# Side-chain swaps in a minibinder for FliW

The target was the flagellar assembly factor FliW from an unclassified member of the Cyanobacteriota.

Target sequence: MSILLMGKVTLETSRFGVVEIEENSVLSFYKPILGFERLNRFTLLDHQPDSPFKWLQSIEDGELAFVVTHPGLFGIHYEFEIPDAAVEALDIQDVAEVLVLSLVTIPEQDPSQMTANLTAPIVINQRNYRAMQLVLDSDKYGLKTPLLGHLEVLSGEAGEAGEVDEVEEG

Starting binder: MSEEERKREEAKAMIRIMYRMRPNFSDDERRFLEELEEEAERNAGAYEVVVEFFGHMLLRMLFPDYEFDLSEVARMLERVRRRR

Backbone model:
């Protein structure tokens, strides 16, 4: 029975040591993450239960993993249209299949400067594990949107958009 | 919205996230979270303590060997209480 013969992949990672993952859950990137164009296969790791974060771990380079989150967990209103070309490339047939994650930057152990890149979300079709980094055509969202509350930064002086409780009028 | 009102709303949001993270907290940290929530309802100045504690908890979720001194955060809260 093919269902009972699910393969496992063992990864040597710099951050998590040796990790075993289900082969059929590996993400295939149809448009790469900018700056990492040679890496097209990743897996999502839940290292801690109930964490707002996941790790987007390269299976091709065990030293590379990105922190990702769903901005809505931090109260950020994040809505955009997926272009027809991306819908086609990812074979999206139902919006319920789609998982959207944003790359998070954490300057060396300073959580007060933790930001999310809302201009280029990672779009994942959970049915077929196709993914891409989708560069949005809107100026509503910022490259370095703060995840933690700093009223001076959140009031828009940094040129960021899509911040919780301050700019989501209408 | 006034600055105080925004701080209270943001503090509430951060506290809600921390309640979801609670299985990863020690008993002392859980009790502190409850104390912090109570103060944040009454005192916009508690916002800085909420940001500080939340940041420590987020770092520990990402880096399990990360450590911080809870007593230092508790002292921050006591200073906030005495100012208001």
């Amino acid at each position: 029975m093919s269902i009972l013969l699910m393969g496992k992949v063992t990864l040597e990672t710099s951050r998590f040591g040796v990790v075993e993952i289900e082969e059929n859950s590996v993400l295939s990137f149809y448009k790469p993450i900018l700056g990492f164009e040679r890496l097209n296969r990743f897996t999502l790791l839940d290292h801690q239960p109930d964490s707002p974060f996941k790790w987007l771990q390269s299976i091709e380079d065990g030293e590379l993993a990105f922190v990702v989150t769903h901005p809505g967990l931090f109260g950020i209103h994040y809505e955009f249209e997926i272009p027809d070309a991306a819908v086609e490339a990812l074979d999206i047939q139902d919006v319920a299949e789609v998982l959207v994650l944003s790359l998070v930057t954490i300057p060396e152990q300073d959580p007060s400067q933790m930001t999310a890149n809302l201009t280029a979300p990672i779009v994942i079709n959970q049915r077929n594990y196709r993914a891409m980094q989708l560069v949005l055509d809107s100026d509503k969202y910022g490259l370095k949107t703060p995840l933690l509350g700093h009223l001076e930064v959140l009031s828009g002086e940094a040129g960021e958009a899509g911040e919780v409780d301050e700019v989501e009028e209408g | 919205m006034s600055e105080e009102e925004r701080k209270r709303e943001e503090a509430k949001a951060m506290i809600r996230i921390m309640y979801r993270m609670r299985p990863n907290f020690s008993d002392d940290e859980r009790r502190f979270l409850e104390e912090l929530e109570e103060e944040a309802e009454r005192n916009a100045g508690a916002y800085e303590v909420v940001v500080e504690f939340f940041g420590h908890m987020l770092l520990r979720m990402l880096f399990p060997d990360y450590e911080f001194d809870l007593s230092e955060v508790a002292r921050m809260l006591e200073r906030v209480r005495r100012r208001r």

All structures and binding outcomes here are predictions, with no laboratory measurement behind them.

## 1. Y47→S and L58→Y

In the binder's third helix, Y47 lay against target G149, and L58 against target F53 and M114. With both swaps, affinity was predicted to fall below that of the parent, the best design so far. The binder could not be placed reliably. Serine may have removed useful surface, or tyrosine crowded a hydrophobic site. The starting sequence remained the parent.

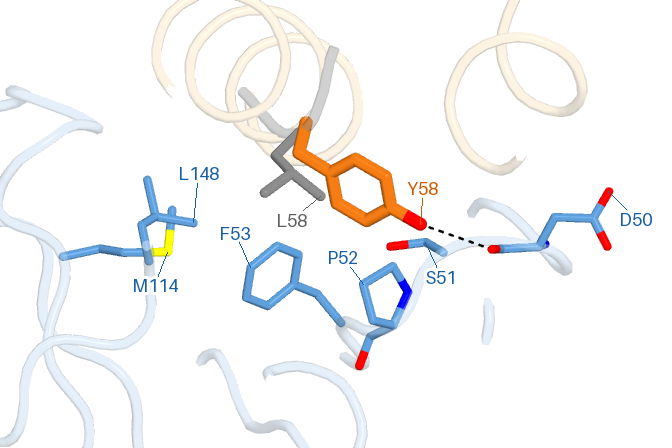
L58→Y near target P52, F53, M114 and L148, with the old side chain gray, the new one orange and target residues blue. The close-ups each come from a single predicted structure, whose polar contacts are dashed; only those that persist from model to model count as bonds in the text.

## 2. M61→H

Binder M61, in helix 3, touched target loop residues Q48 and S51. Following the swap, the complex was predicted to be less stable, and its arrangement became uncertain. A rigid imidazole ring perhaps could not follow the loop as flexible methionine had. M61 was kept.

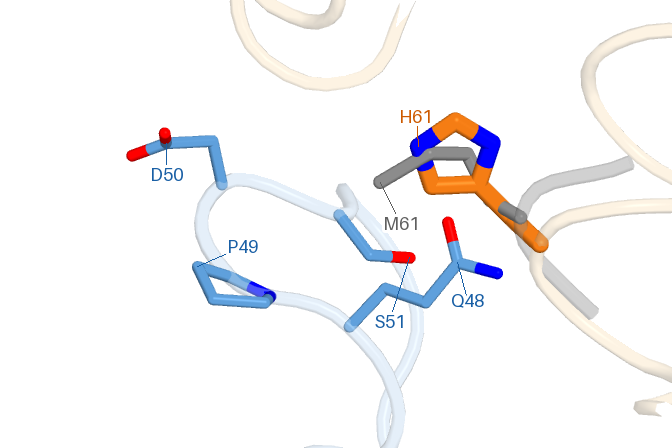
M61→H beside target Q48, P49, D50 and S51.

## 3. N24→H

Binder N24, in helix 1, hydrogen-bonded to the backbone of target P49. The predicted binding verdict on histidine here: improved. H24 preserved that bond, while binder E10, I17 and F63 gained contacts with target L151, P52 and Q109, respectively. The ring may have seated the binder better without sacrificing a polar anchor. This design became the parent.

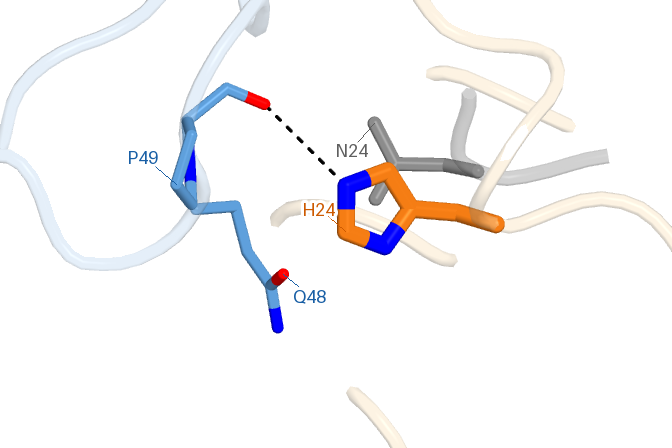
N24→H beside target Q48 and P49.

## 4. L62→H and F63→Y

Binder L62, in helix 3, nestled against target F53, W55 and V67; F63, in the following loop, touched target W55 and Q109. Once both swaps were introduced, the modelled interaction weakened sharply. No dependable binding geometry emerged. Polar histidine among hydrophobic side chains was the likelier cause, though it was not tested alone. Both swaps were dropped.

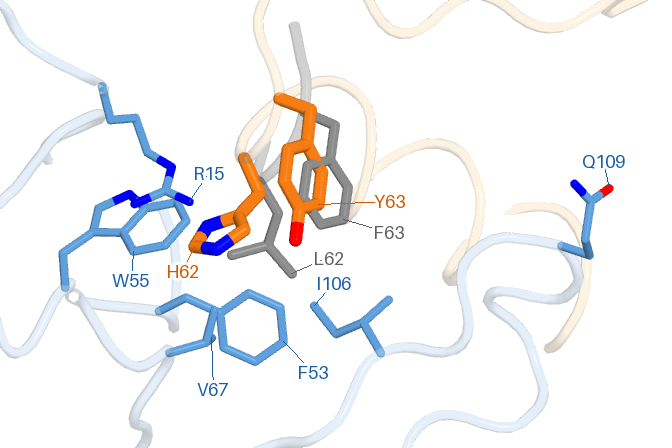
L62→H and F63→Y near target R15, F53, W55, V67 and Q109.

## 5. A13→S

Binder A13, in helix 1, had no consistent contact with the target. With serine in its place, affinity was predicted to increase. S13 made no lasting contact either, so the contacts did not explain the gain. The swap was carried forward.

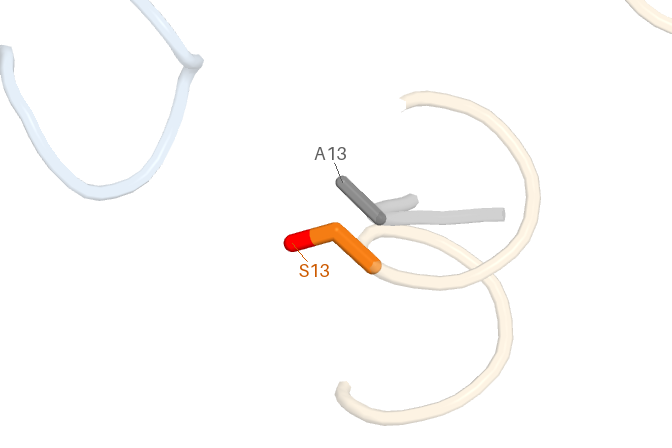
A13→S, with no target residue near enough to be drawn.

## 6. M21→I and F63→Y

Binder M21, in helix 1, only grazed target D50, while F63 lay against target W55 and Q109. Following these swaps, the computed complex was more stable. I21 settled against D50, and Y63 kept W55 while exchanging Q109 for target R15. Binder E10 and H24 gained contacts, V51 and L59 lost some, and E52 came near the similarly charged target D110.

Closer packing at either swapped site could have helped, and both were retained. Tyrosine's acceptance here pointed further toward L62→H as the problem in design 4.

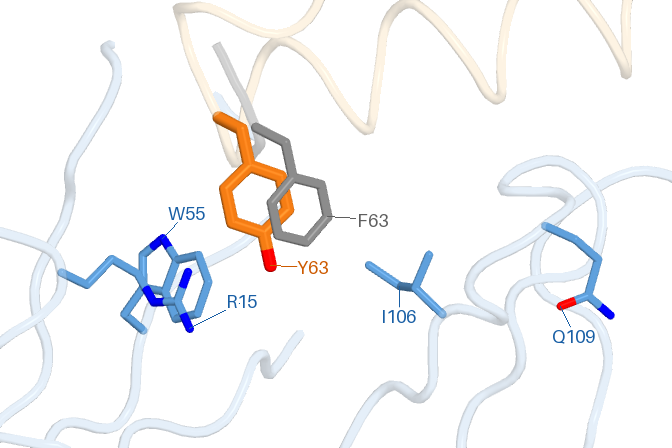
F63→Y among target R15, W55, I106 and Q109.

## 7. E10→Q and F54→L

Binder E10, in helix 1, touched target H150 and L151; F54, in helix 3, touched target F74 and L148. The predicted binding verdict on the pair: about steady. Q10 kept only L151, and L54 only L148. The binder shifted, bringing its M14 onto L148, letting its R20 hydrogen-bond to the backbone of target D50 and S51, and parting its E52 from target D110. Gains plausibly offset losses, and the parent stood.

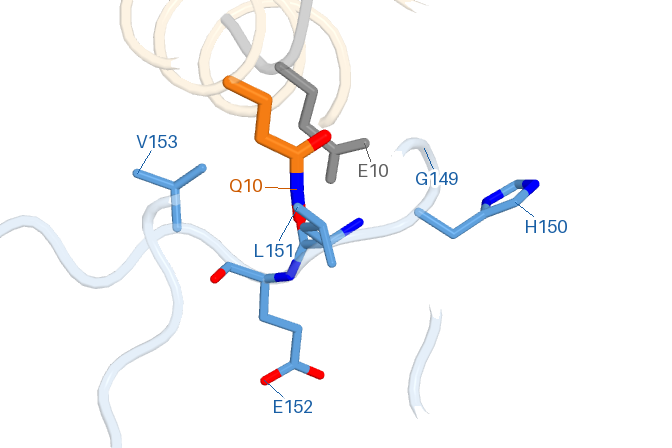
E10→Q beside target G149, H150, L151 and E152.

## 8. Y47→S and P64→A

Binder Y47 rested on target G149 and hydrogen-bonded to its backbone, while binder loop residue P64 touched target H47. Once the swaps were introduced, the predicted interaction weakened greatly, with no trustworthy placement of the binder. Serine may have been too short to reach G149, or alanine may have loosened the loop. Y47→S had now appeared in two poorer designs, but never alone. Neither swap was kept.

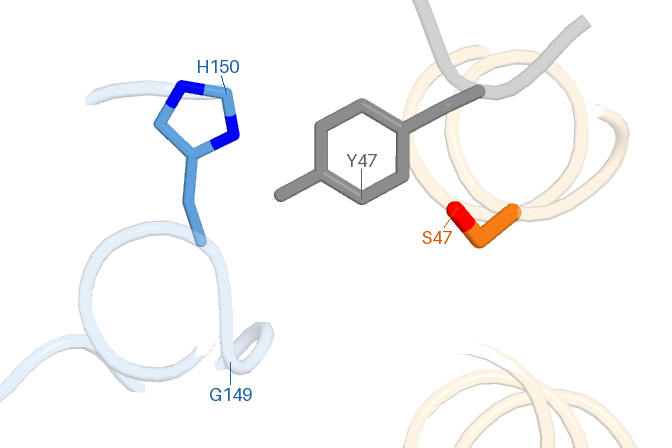
Y47→S near target G149 and H150.

## 9. Y47→E and V51→K

Binder Y47 still bonded to target G149, while V51, a helical turn away, merely brushed target S112, L148 and G149. With these swaps, affinity was predicted to rise. E47 made only glancing contact with G149, but K51 lay against S112 and L148. Binder M14 gained L148, and E10 lost target H150.

Lysine's long hydrocarbon stem probably reached surface that valine could not, and E47 and K51 were suitably spaced for a helix-stabilizing charge pair. Tyrosine at 47 was thus dispensable in this setting. Both swaps entered the parent.

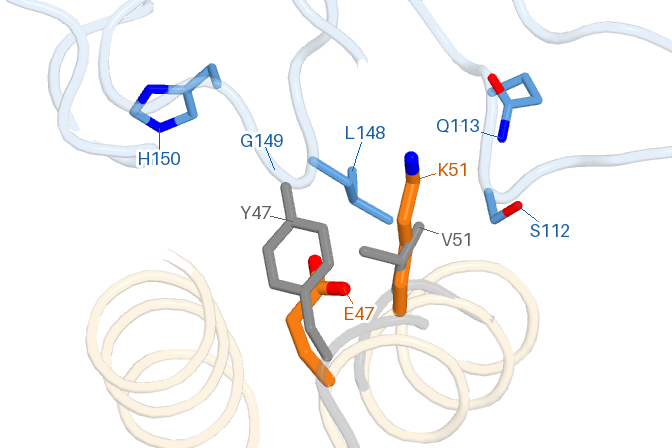
V51→K and Y47→E near target S112, Q113, L148 and G149.

## 10. H56→V

Binder H56, in helix 3, just skimmed target P111. Following the swap, the modelled complex was about equally stable. Valine was just as marginal, suggesting that this position contributed little, and a new contact between binder E9 and target L151 brought no clear benefit. The parent was unchanged.

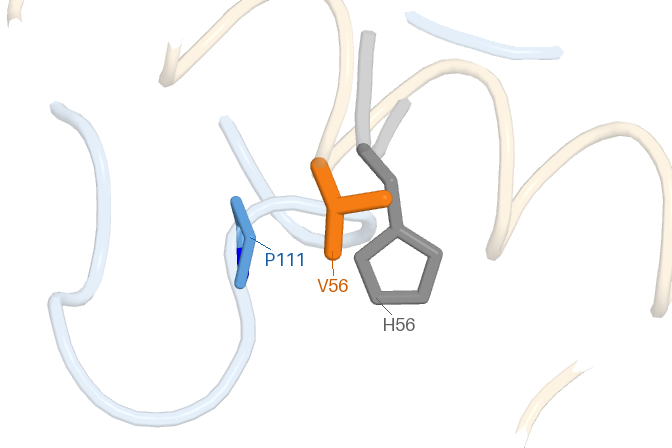
H56→V beside target P111.

## 11. L62→I

Binder L62 sat against target F53, W55 and V67. The predicted binding verdict on its isomer: worsened. I62 kept all three contacts and added target I106, but binder L58 lost target P52. Branching closer to the backbone may have disturbed the helix's fit, so hydrophobicity alone seemed insufficient here. Leucine stayed.

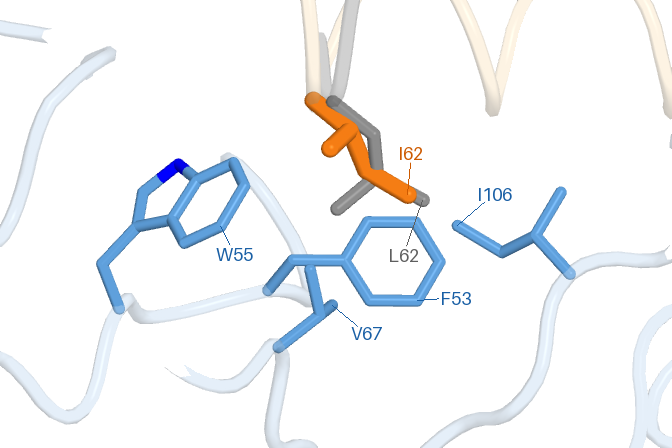
L62→I among target F53, W55, V67 and I106.

## 12. E10→F and E52→T

Binder E10 touched target G149 and L151, and E52, in helix 3, faced the negative charge of target D110. Once both swaps were introduced, the computed interaction weakened. F10 added target L148 as binder M14 lost it, T52 only brushed target S112, and binder R6 formed a salt bridge with target E152. The bulky ring may have displaced M14, or threonine may have suited the helix poorly, outweighing any relief from repulsion. The pair was discarded.

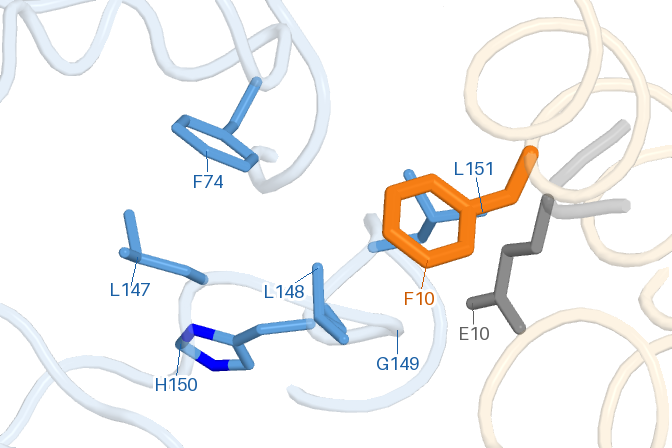
E10→F near target F74, L148, G149 and L151.

## 13. E10→L

This design changed only binder E10, which lay on target G149 and L151. With leucine there, affinity was predicted to stay about level. L10 added target H150, but binder M14 again lost target L148. Extra hydrophobic surface apparently offered no net gain, and the parent was retained.

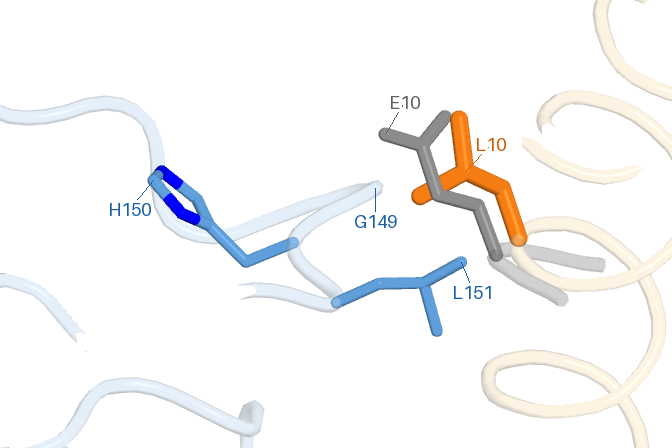
E10→L beside target G149, H150 and L151.

## 14. E10→H and Y63→L

Binder E10 touched target G149 and L151, and Y63 leaned on target W55. Following the swaps, the complex was predicted to be roughly as stable as before. H10 kept both contacts, whereas L63 left W55 and only grazed target R15 and E108. Binder L59 traded target I106 for E108, and M14 lost target L148. An aromatic residue at 63 therefore seemed optional. Neither swap was adopted.

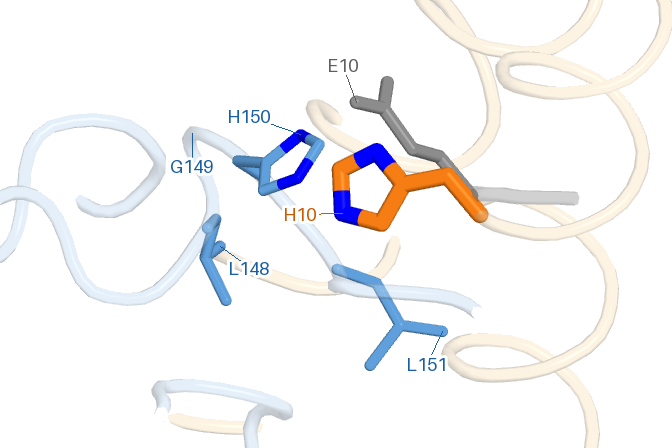
E10→H beside target L148, G149, H150 and L151.

## 15. E10→Q and E52→K

In the parent, E10 lay on target G149 and L151, and E52 remained close to acidic target D110. The predicted binding verdict on these swaps: improved. Q10 kept both contacts and hydrogen-bonded to the G149 backbone, while K52 formed a salt bridge with D110. Binder P64 lost target H47.

An amide can donate a hydrogen bond where a carboxylate cannot, and lysine turned repulsion into attraction. Either could account for the gain, and both were carried forward.

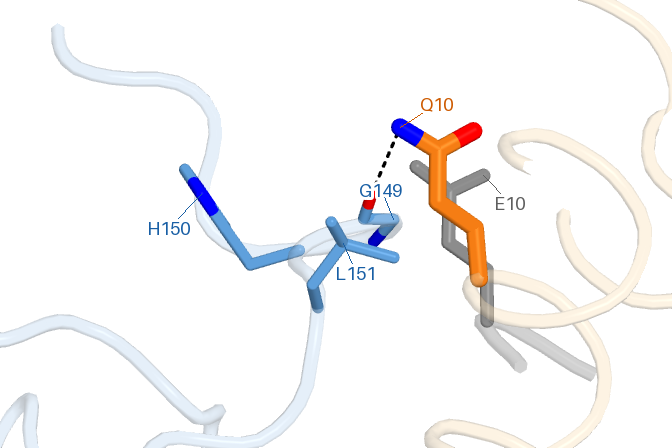
E10→Q against target G149, H150 and L151.

## 16. I21→V and E47→V

Binder I21 rested against target D50, and E47 lay just within reach of target G149. Once both became valine, the modelled interaction weakened. V21 only grazed D50, and V47 had no persistent contact. Lost reach, or loss of the possible pairing between binder E47 and K51, may have been responsible. The parent stood.

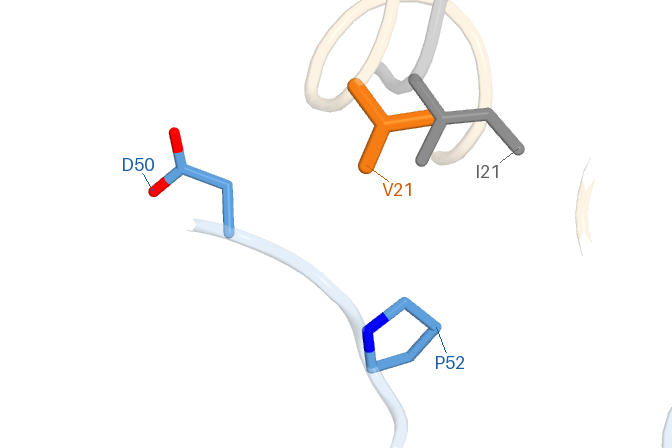
I21→V near target D50 and P52.

## 17. M14→I

Binder M14, in helix 1, lay across target L148 and G149. With isoleucine there, affinity was predicted to drop steeply. I14 kept both contacts, but binder Q10 lost target L151 and I21 lost target D50. The branched side chain may have nudged the helix out of position, loosening contacts on either side. M14 was retained.

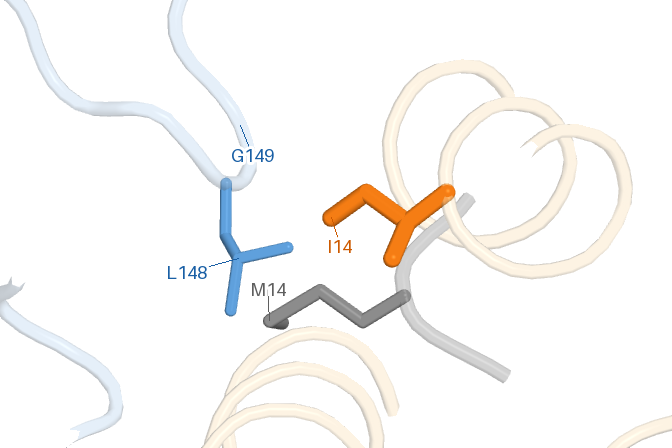
M14→I beside target L148 and G149.

## What FliW wanted from a binder

Design 15 was the best overall, with a confidently modelled interface and predicted binding far better than at the start. It carried E10→Q, A13→S, M21→I, N24→H, Y47→E, V51→K, E52→K and F63→Y.

Final binder: MSEEERKREQAKSMIRIMYRIRPHFSDDERRFLEELEEEAERNAGAEEVVKKFFGHMLLRMLYPDYEFDLSEVARMLERVRRRR

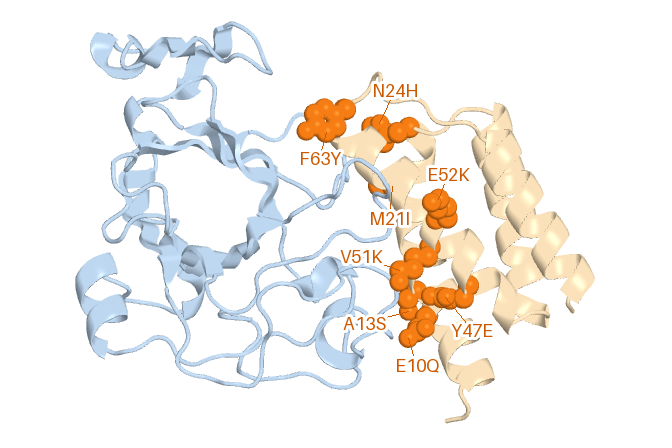
The final complex, with the target pale blue, the binder pale orange and side chains that differ from the start as orange spheres.

The predictions favored a hydrophobic face on binder helix 3: F54 and L58 against target F74 and L148, L59 against target I106 and P111, and leucine specifically at 62 against target F53, W55 and V67. Flexible methionines were preferred at binder positions 14 and 61, and the best design had longer side chains than valine at 21 and 51.

Around this core, the predictions favored complementary polar groups. Binder Q10, S13 and H24 hydrogen-bonded to the backbone of target G149, E152 and P49, respectively, although the S13 bond was absent when that swap first appeared. Binder R16, R20 and K52 paired with acidic target E152, D50 and D110. Binder positions 10, 56 and 63 tolerated some variety.

The predictions argued most clearly against isoleucine at binder position 14 or 62 and histidine at 61, each tested alone. Histidine at 62, serine at 47 and tyrosine at 58 were suspect only as members of pairs. Added contacts at a swapped residue did not ensure better predicted binding, particularly when its neighbors lost theirs.